The starting design is an antibody Fv, a pair of heavy chain (HC) and light chain (LC) variable domains, modelled against DNA polymerase delta subunit 3 from Spirurina. It sits across a largely helical face of the target, which may be a single domain of the full protein.

Target: MVMGRRDILETVLFDSELIVTVGYLSRHADIPIDDAKELVFDVVGNKDKANVHAVYLLSGEMNDERCEGDQRCNKPAQCRRVQLVREKNLDAIRHKYRTVDTCEIFCLHSKPIKL

Starting design: VH: QVQLVQSGAEVKKPGSSVKVSCKASGGVIINRPVSWVRQAPGQGLEWMGWIFSLLLRKNYAQKFQGRVIITADESSNTAYMELNSLKSEDTAVYYCAKNYDGDDEDSPVNNGRYLDIWGQGTMVTVSS VL: DIVLTQTPLSLPVSLGDQASISCRSSQSLDDGFFSGDLHWYLQKPGQSPKLLIYKVSNRASGVPDRFSGSGSGTDFTLKISRVEAEDLGVYFCSQSFSIKSRTFGAGTKLELK

A model of the two together, with the target as the first chain:
Amino acid sequence: MVMGRRDILETVLFDSELIVTVGYLSRHADIPIDDAKELVFDVVGNKDKANVHAVYLLSGEMNDERCEGDQRCNKPAQCRRVQLVREKNLDAIRHKYRTVDTCEIFCLHSKPIKL
Amino acid sequence: QVQLVQSGAEVKKPGSSVKVSCKASGGVIINRPVSWVRQAPGQGLEWMGWIFSLLLRKNYAQKFQGRVIITADESSNTAYMELNSLKSEDTAVYYCAKNYDGDDEDSPVNNGRYLDIWGQGTMVTVSS
Amino acid sequence: DIVLTQTPLSLPVSLGDQASISCRSSQSLDDGFFSGDLHWYLQKPGQSPKLLIYKVSNRASGVPDRFSGSGSGTDFTLKISRVEAEDLGVYFCSQSFSIKSRTFGAGTKLELK
């Protein structure tokens, strides 16, 4: 029924070669932000078709091992981080967190980006 | 090789609940969706829902919304499916299944659209 | 929900026969560059389902080349060029077009005449 939402995303990513945030997609496709989040998540799962990569917004509390050698990290609030993580590094960086509060797709891109 | 090992068979009364476990070995449970699929005796396959723990996401098939709870525990590398308010028509083999977690060096995360690793199944019998 | 209709529901064969199984979707499974969210599973008696074909035409690891898949839009086909005894069982098509709508066909039982 909702024809063209994936077509719009394809155009922006490949024809216009833009970095697509969830907010940009919501505005450009004129859809609710939650629908844009679902579309972006759907794209990530279809990796065998396109050269599409994600950047994730990751936040939470760092692993106890990360804090044991740093006296400033012995307090819970000092061990918290918020970071953008390329998809290829997500698994490794996620393992450094004791708890994860947020792990969401921040943007998609088709061309290499510099962070 | 990744394997999924499920908890043993259960016999339940109508109105009760069941919680089936699915433990992964040789791979990590959180980095691909874990799906739950059931099969009543002599019937086809029925999708129940999935959990994608790395991305803090889950989804339930509309038929099971309100009765099913799918969770996962990273520390024990185990996913769980709990089905409440059991009825005789819930008698089935319950499977967990996931996408292969192997050689994807550049993109270790995807939302898994097809299921190439299946648990052995857990028979749940609901009898009066 | 996207309904998948498999035909036939039962397919009697002799060993060495060519077999063809159809899966028809209630709506197109194509949407821009995201197409091919149709997969095939084989379930042998007493076993868990196993992935046979993913994304319409890609054979899963260890699947012999006598299995092939094709199709687009609403119409998909699984073919077995020469049926062997190990191929007997129930074949299911499945679609993953949307994260909110994932369904299976009713199954096709491949059995000896």

Residues are numbered sequentially along each chain, not by an antibody scheme. Binder residues carry HC or LC, and residues without a prefix belong to the target. All structures here are computed, and the effect of each mutation is inferred from the modelled interface rather than measured.

The target's F41 is a hub, surrounded by HC W50, HC F52, HC L55 and HC R57 from CDR-H2, HC N111 from CDR-H3 and LC I99 from CDR-L3. On one side, CDR-H2 reaches L90, R94 and T102. On the other, CDR-L1 lies against R6, E10, F14 and V43. Each mutant is compared with the parent, meaning the best design so far.

The first mutant changes G to Y at position 112 of the HC, in CDR-H3, and predicted affinity stays about the same. The glycine has no steady contact, whereas the tyrosine lies against F41 and G45 and hydrogen bonds to D42. Elsewhere, HC R32 pairs with D91 and LC K100 meets E38. These additions look useful but bring no clear benefit, so the glycine stays.

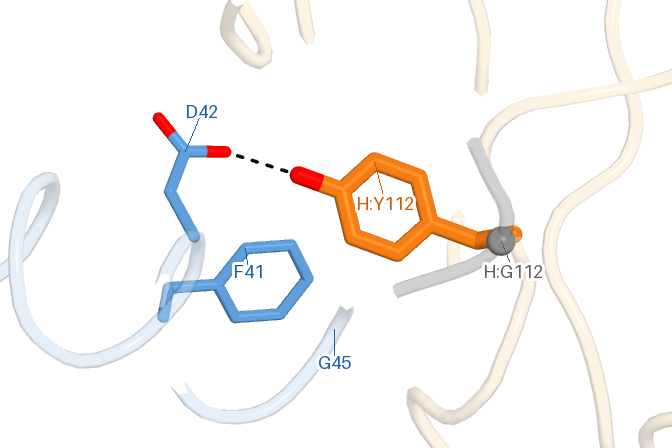
HC G to Y at position 112 beside F41, D42 and G45, with the old residue in gray, the new one in orange and the target in blue. Here and below, any dashes link polar atoms that lie close in one sampled model; the description keeps to bonds found in a majority of the models.

Next door, R to S at position 113 of the HC decreases predicted affinity. The arginine forms a salt bridge with D42 and a hydrogen bond to its backbone, while the short, neutral serine keeps no steady hold on the target. Those bonds probably outweigh any repulsion between the arginine and nearby R6. The arginine is retained.

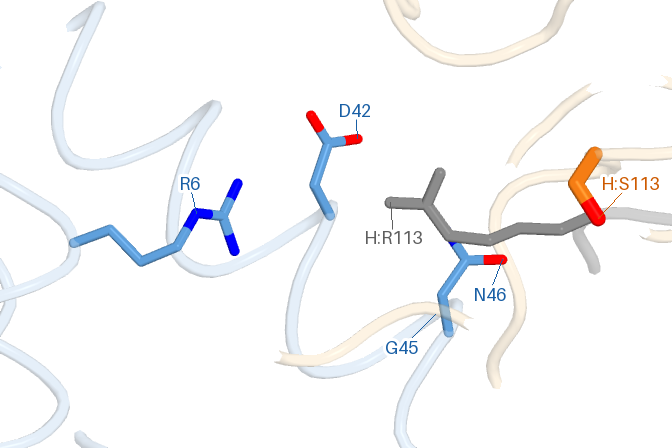
HC R to S at position 113, with R6, D42, G45 and N46.

In CDR-L1, F to W at position 33 of the LC makes little difference to predicted affinity. The phenylalanine rests on E10 and F14, with a backbone hydrogen bond to K49. The tryptophan settles against R6, L9, V43, A50 and V52 instead, and LC F34 picks up D42. One aromatic ring seems to serve about as well as the other, and the parent is unchanged.

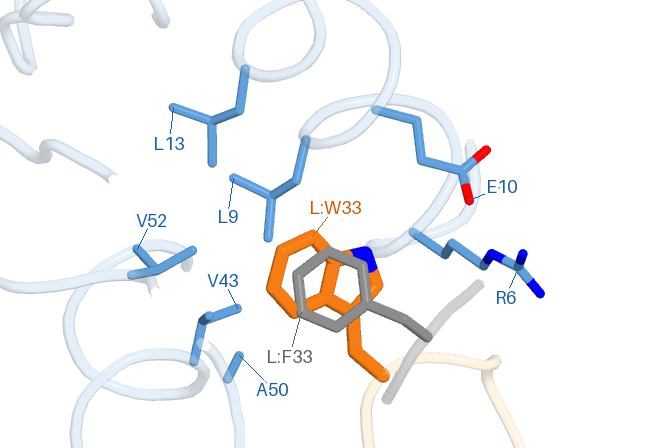
LC F to W at position 33, among R6, L9, E10, L13, V43, A50 and V52.

With D to G at position 106 of the HC, predicted affinity again holds level. Both residues only graze E87 and K88, which suggests that this CDR-H3 side chain contributes little. HC P108 gains contact with L90 and HC V109 with Y56, but the mutation is not carried forward.

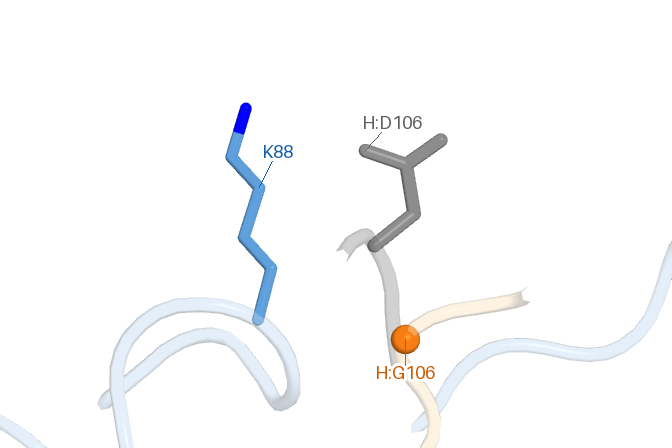
HC D to G at position 106, near K88.

Changing G to S at position 32 of the LC increases predicted affinity. The glycine in this CDR-L1 position only brushes D7 and E10, while the serine hydrogen bonds to D7. A small hydroxyl group is a natural partner for a carboxylate, and serine may also make the loop less floppy. Further hydrogen bonds appear from HC N110 to the G45 backbone, from HC N111 to the D42 backbone, and between LC F33 and N46, so the benefit may extend beyond the serine itself. This mutant becomes the parent.

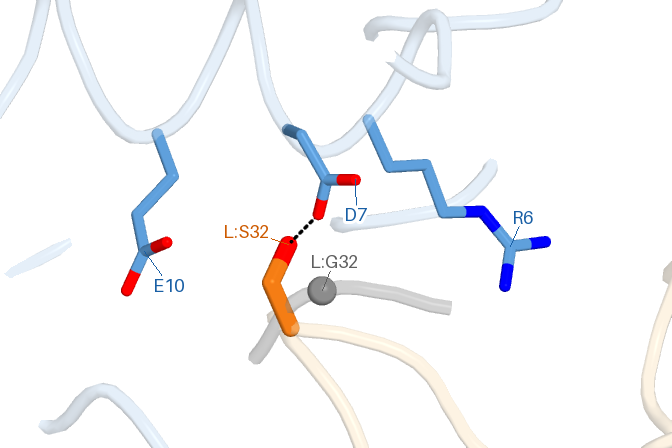
LC G to S at position 32, with R6, D7 and E10.

Predicted affinity decreases with F to D at position 97 of the LC, in CDR-L3. The phenylalanine's backbone hydrogen bond to R6 is lost, and the aspartate makes only glancing contact with R6 and D42. An acid near an arginine might seem attractive, but no salt bridge forms. HC N110 and HC N111 also lose hydrogen bonds to the target's backbone at F41, D42 and G45, hinting that the ring helps position the neighboring loop. The phenylalanine stays.

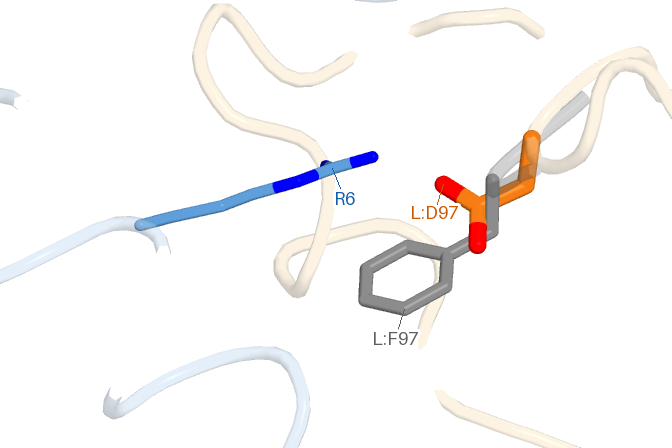
LC F to D at position 97, next to R6.

Further along CDR-L3, I to T at position 99 of the LC leaves predicted affinity essentially unchanged. The isoleucine presses against F41 and D42. Threonine, also branched but more polar, keeps the F41 contact and hydrogen bonds to D42. LC F34 gains contact with D42, while HC N110 loses its bond to G45. It looks like an even trade, and the parent keeps its isoleucine.

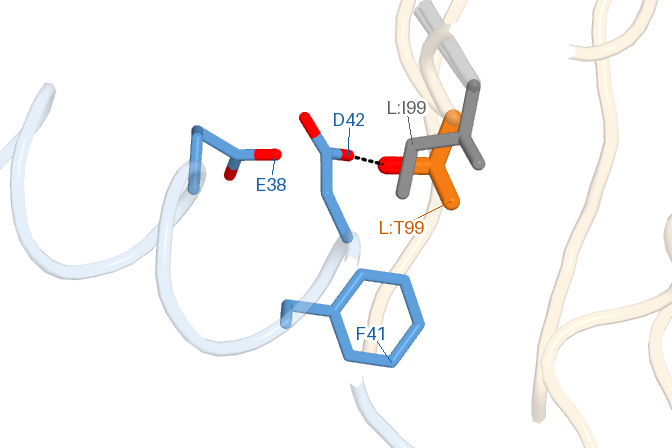
LC I to T at position 99, with E38, F41 and D42.

E to Q at position 105 of the HC has no appreciable effect on predicted affinity. Neither residue touches the target steadily, so removing this CDR-H3 charge alters no direct contact. HC D104 finds a salt bridge with K47 and HC L56 slips off V100. The mutation is set aside.

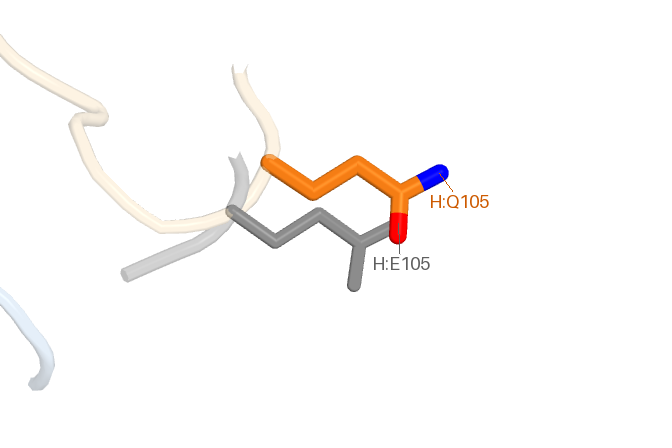
HC E to Q at position 105, with no target residue close enough to be drawn.

In CDR-H2, L to F at position 54 of the HC increases predicted affinity. The leucine lies against L90 and R94. Phenylalanine keeps both, adds D91 and makes a backbone hydrogen bond to R94. Its broad ring plausibly covers more of the leucine and the long arginine side chain on this helix. The surroundings adjust too: HC L56 reaches D101 and HC N111 closes on G45, while HC F52 eases off F41, HC L55 leaves Y56 and HC N110 loses its bond to G45. This mutant, which also carries LC S32, becomes the parent.

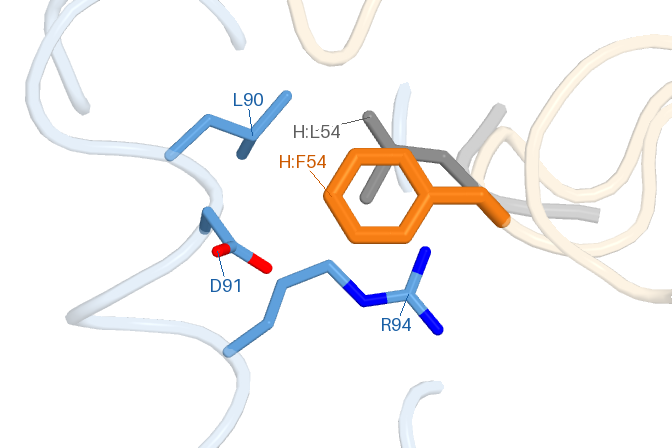
HC L to F at position 54, against L90, D91 and R94.

F to G at position 34 of the LC brings a large decrease in predicted affinity. This CDR-L1 ring touches R6, D42, V43 and N46, bridging separate stretches of the target, and glycine holds on to none of them. HC N111 also loses G45 and HC L56 loses C103, although HC F52 and HC L55 regain earlier contacts. Removing the ring probably leaves a gap and loosens the loop, and the mutant is dropped.

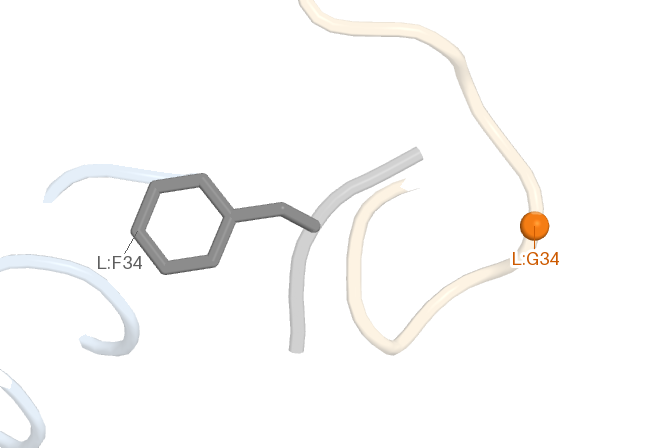
LC F to G at position 34, with the old binder laid onto the new pose and no target residue close enough to be drawn.

When the mutation is S to L at position 32 of the LC, predicted affinity decreases sharply. The parent's serine nestles against D7 and E10 and bonds to D7 through both side chain and backbone. Leucine keeps only the E10 contact. Taken with the glycine result, this suggests that a small hydrogen bond donor suits the acidic spot best and a bulky hydrocarbon fits poorly. The serine remains.

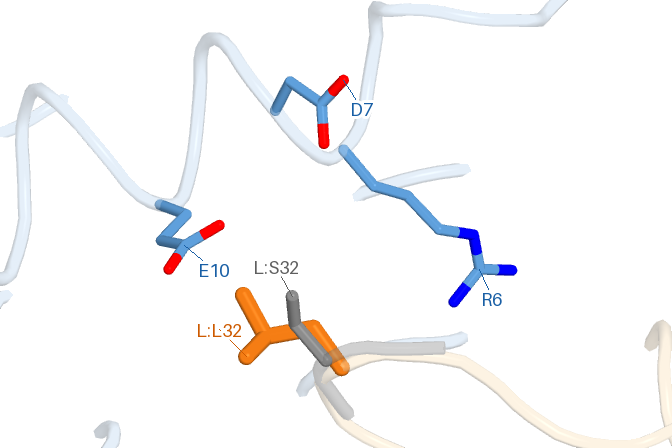
LC S to L at position 32, beside R6, D7 and E10.

F to I at position 52 of the HC decreases predicted affinity. In the current parent this CDR-H2 phenylalanine hardly meets F41, and the isoleucine actually makes firmer contact, so the local picture does not explain the result. Farther away, HC L56 leaves C103 and HC N111 loses its backbone bond with G45, while the LC gains contacts with M3, E10 and D48. The ring may help shape its loop, and it is kept.

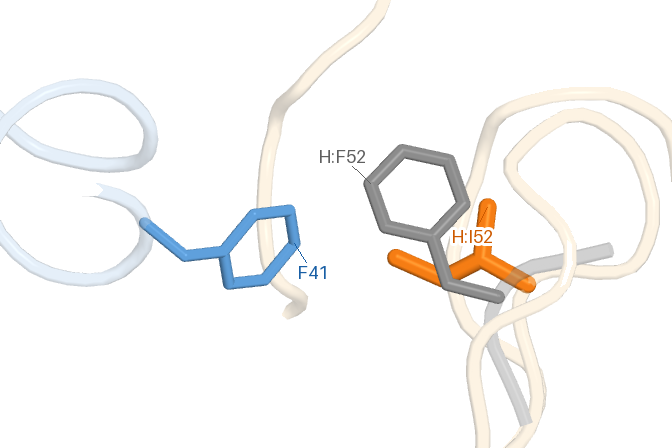
HC F to I at position 52, next to F41.

Predicted affinity also decreases after D to Y at position 103 of the HC. Neither residue has a steady contact with the target, so any cause is likely indirect. HC N111 comes away from G45, which could reflect a change in the shape of CDR-H3. The parent keeps its aspartate.

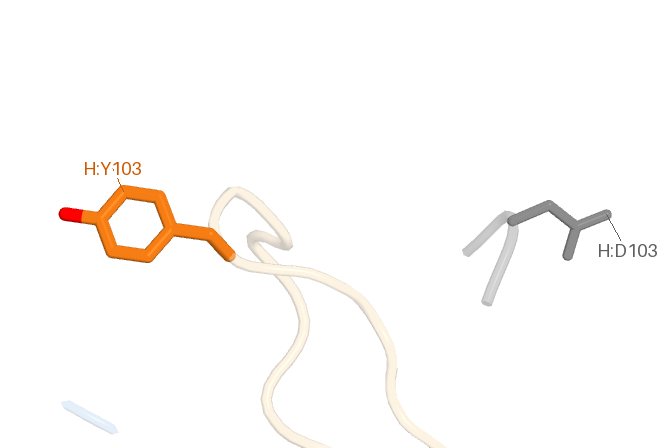
HC D to Y at position 103, with the old binder laid onto the new pose and no target residue close enough to be drawn.

F to E at position 33 of the LC produces a steep decrease in predicted affinity. In this parent the ring sits among R6, L9, E10, F14 and V43, with a backbone hydrogen bond to N46. Glutamate forms a salt bridge with K49, but gives up the hydrophobic contacts and puts its negative charge close to E10. LC S32 also packs less closely against D7 and E10. Since tryptophan was tolerated earlier, the site appears to want a large, mostly nonpolar ring. The glutamate is not kept.

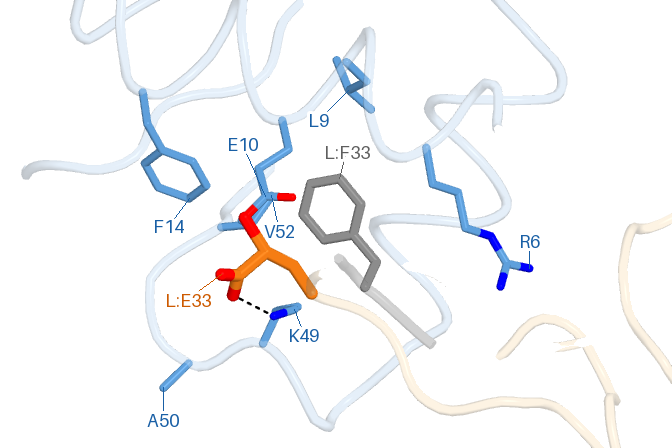
LC F to E at position 33, among R6, L9, E10, F14, K49, A50 and V52.

With F to P at position 54 of the HC, predicted affinity decreases greatly. Proline still touches R94, but loses the phenylalanine's backbone bond to it and the contacts with L90 and D91. HC L56 also leaves V100 and D101, and CDR-H3 rearranges its contacts. Proline has less reach than either leucine or phenylalanine, and its constrained backbone may distort CDR-H2. The parent stands.

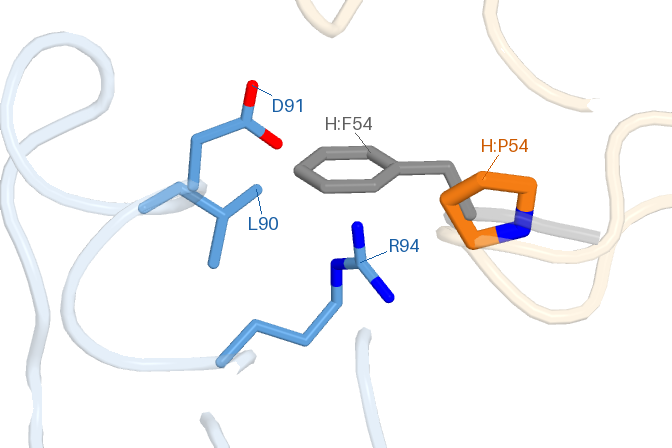
HC F to P at position 54, with L90, D91 and R94.

The best design overall carries two mutations, G to S at position 32 of the LC and L to F at position 54 of the HC. Its predicted affinity is much higher than that of the starting design, though the modelled interface is only moderately confident and real binding is untested.

Final design: VH: QVQLVQSGAEVKKPGSSVKVSCKASGGVIINRPVSWVRQAPGQGLEWMGWIFSFLLRKNYAQKFQGRVIITADESSNTAYMELNSLKSEDTAVYYCAKNYDGDDEDSPVNNGRYLDIWGQGTMVTVSS VL: DIVLTQTPLSLPVSLGDQASISCRSSQSLDDSFFSGDLHWYLQKPGQSPKLLIYKVSNRASGVPDRFSGSGSGTDFTLKISRVEAEDLGVYFCSQSFSIKSRTFGAGTKLELK

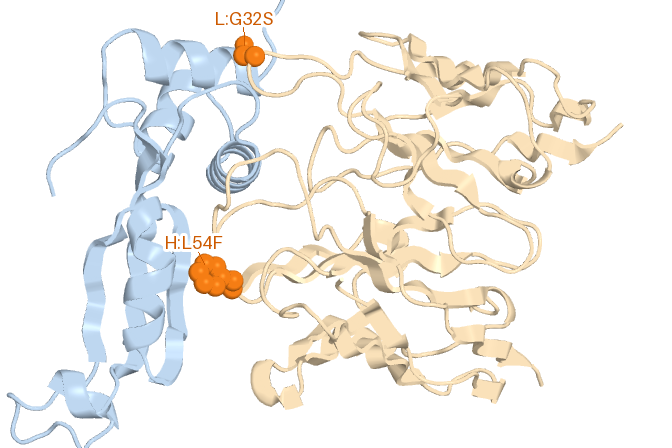
The whole final complex, with the target in pale blue, the binder in pale orange and the side chains that differ from the start as orange spheres.

Against this target, the predictions favor aromatic rings on both sides of the F41 hub. LC 33 wants F or W in the patch around L9 and V43, LC 34 wants its ring between R6 and the stretch from D42 to N46, and HC 54 does best with F across L90, D91 and R94. The polar contacts they favor come from a small donor at LC 32, facing D7, and an arginine at HC 113, which pairs with D42 at the start and D48 in the final model. They also favor keeping HC F52, LC F97 and HC D103, whose roles may be largely indirect, while the mutations tried at HC 105, HC 106, HC 112 and LC 99 make little difference. The choices to avoid are a bulky nonpolar residue at LC 32, an acid at LC 33 or LC 97, glycine at LC 34, proline at HC 54 and a short, neutral side chain at HC 113.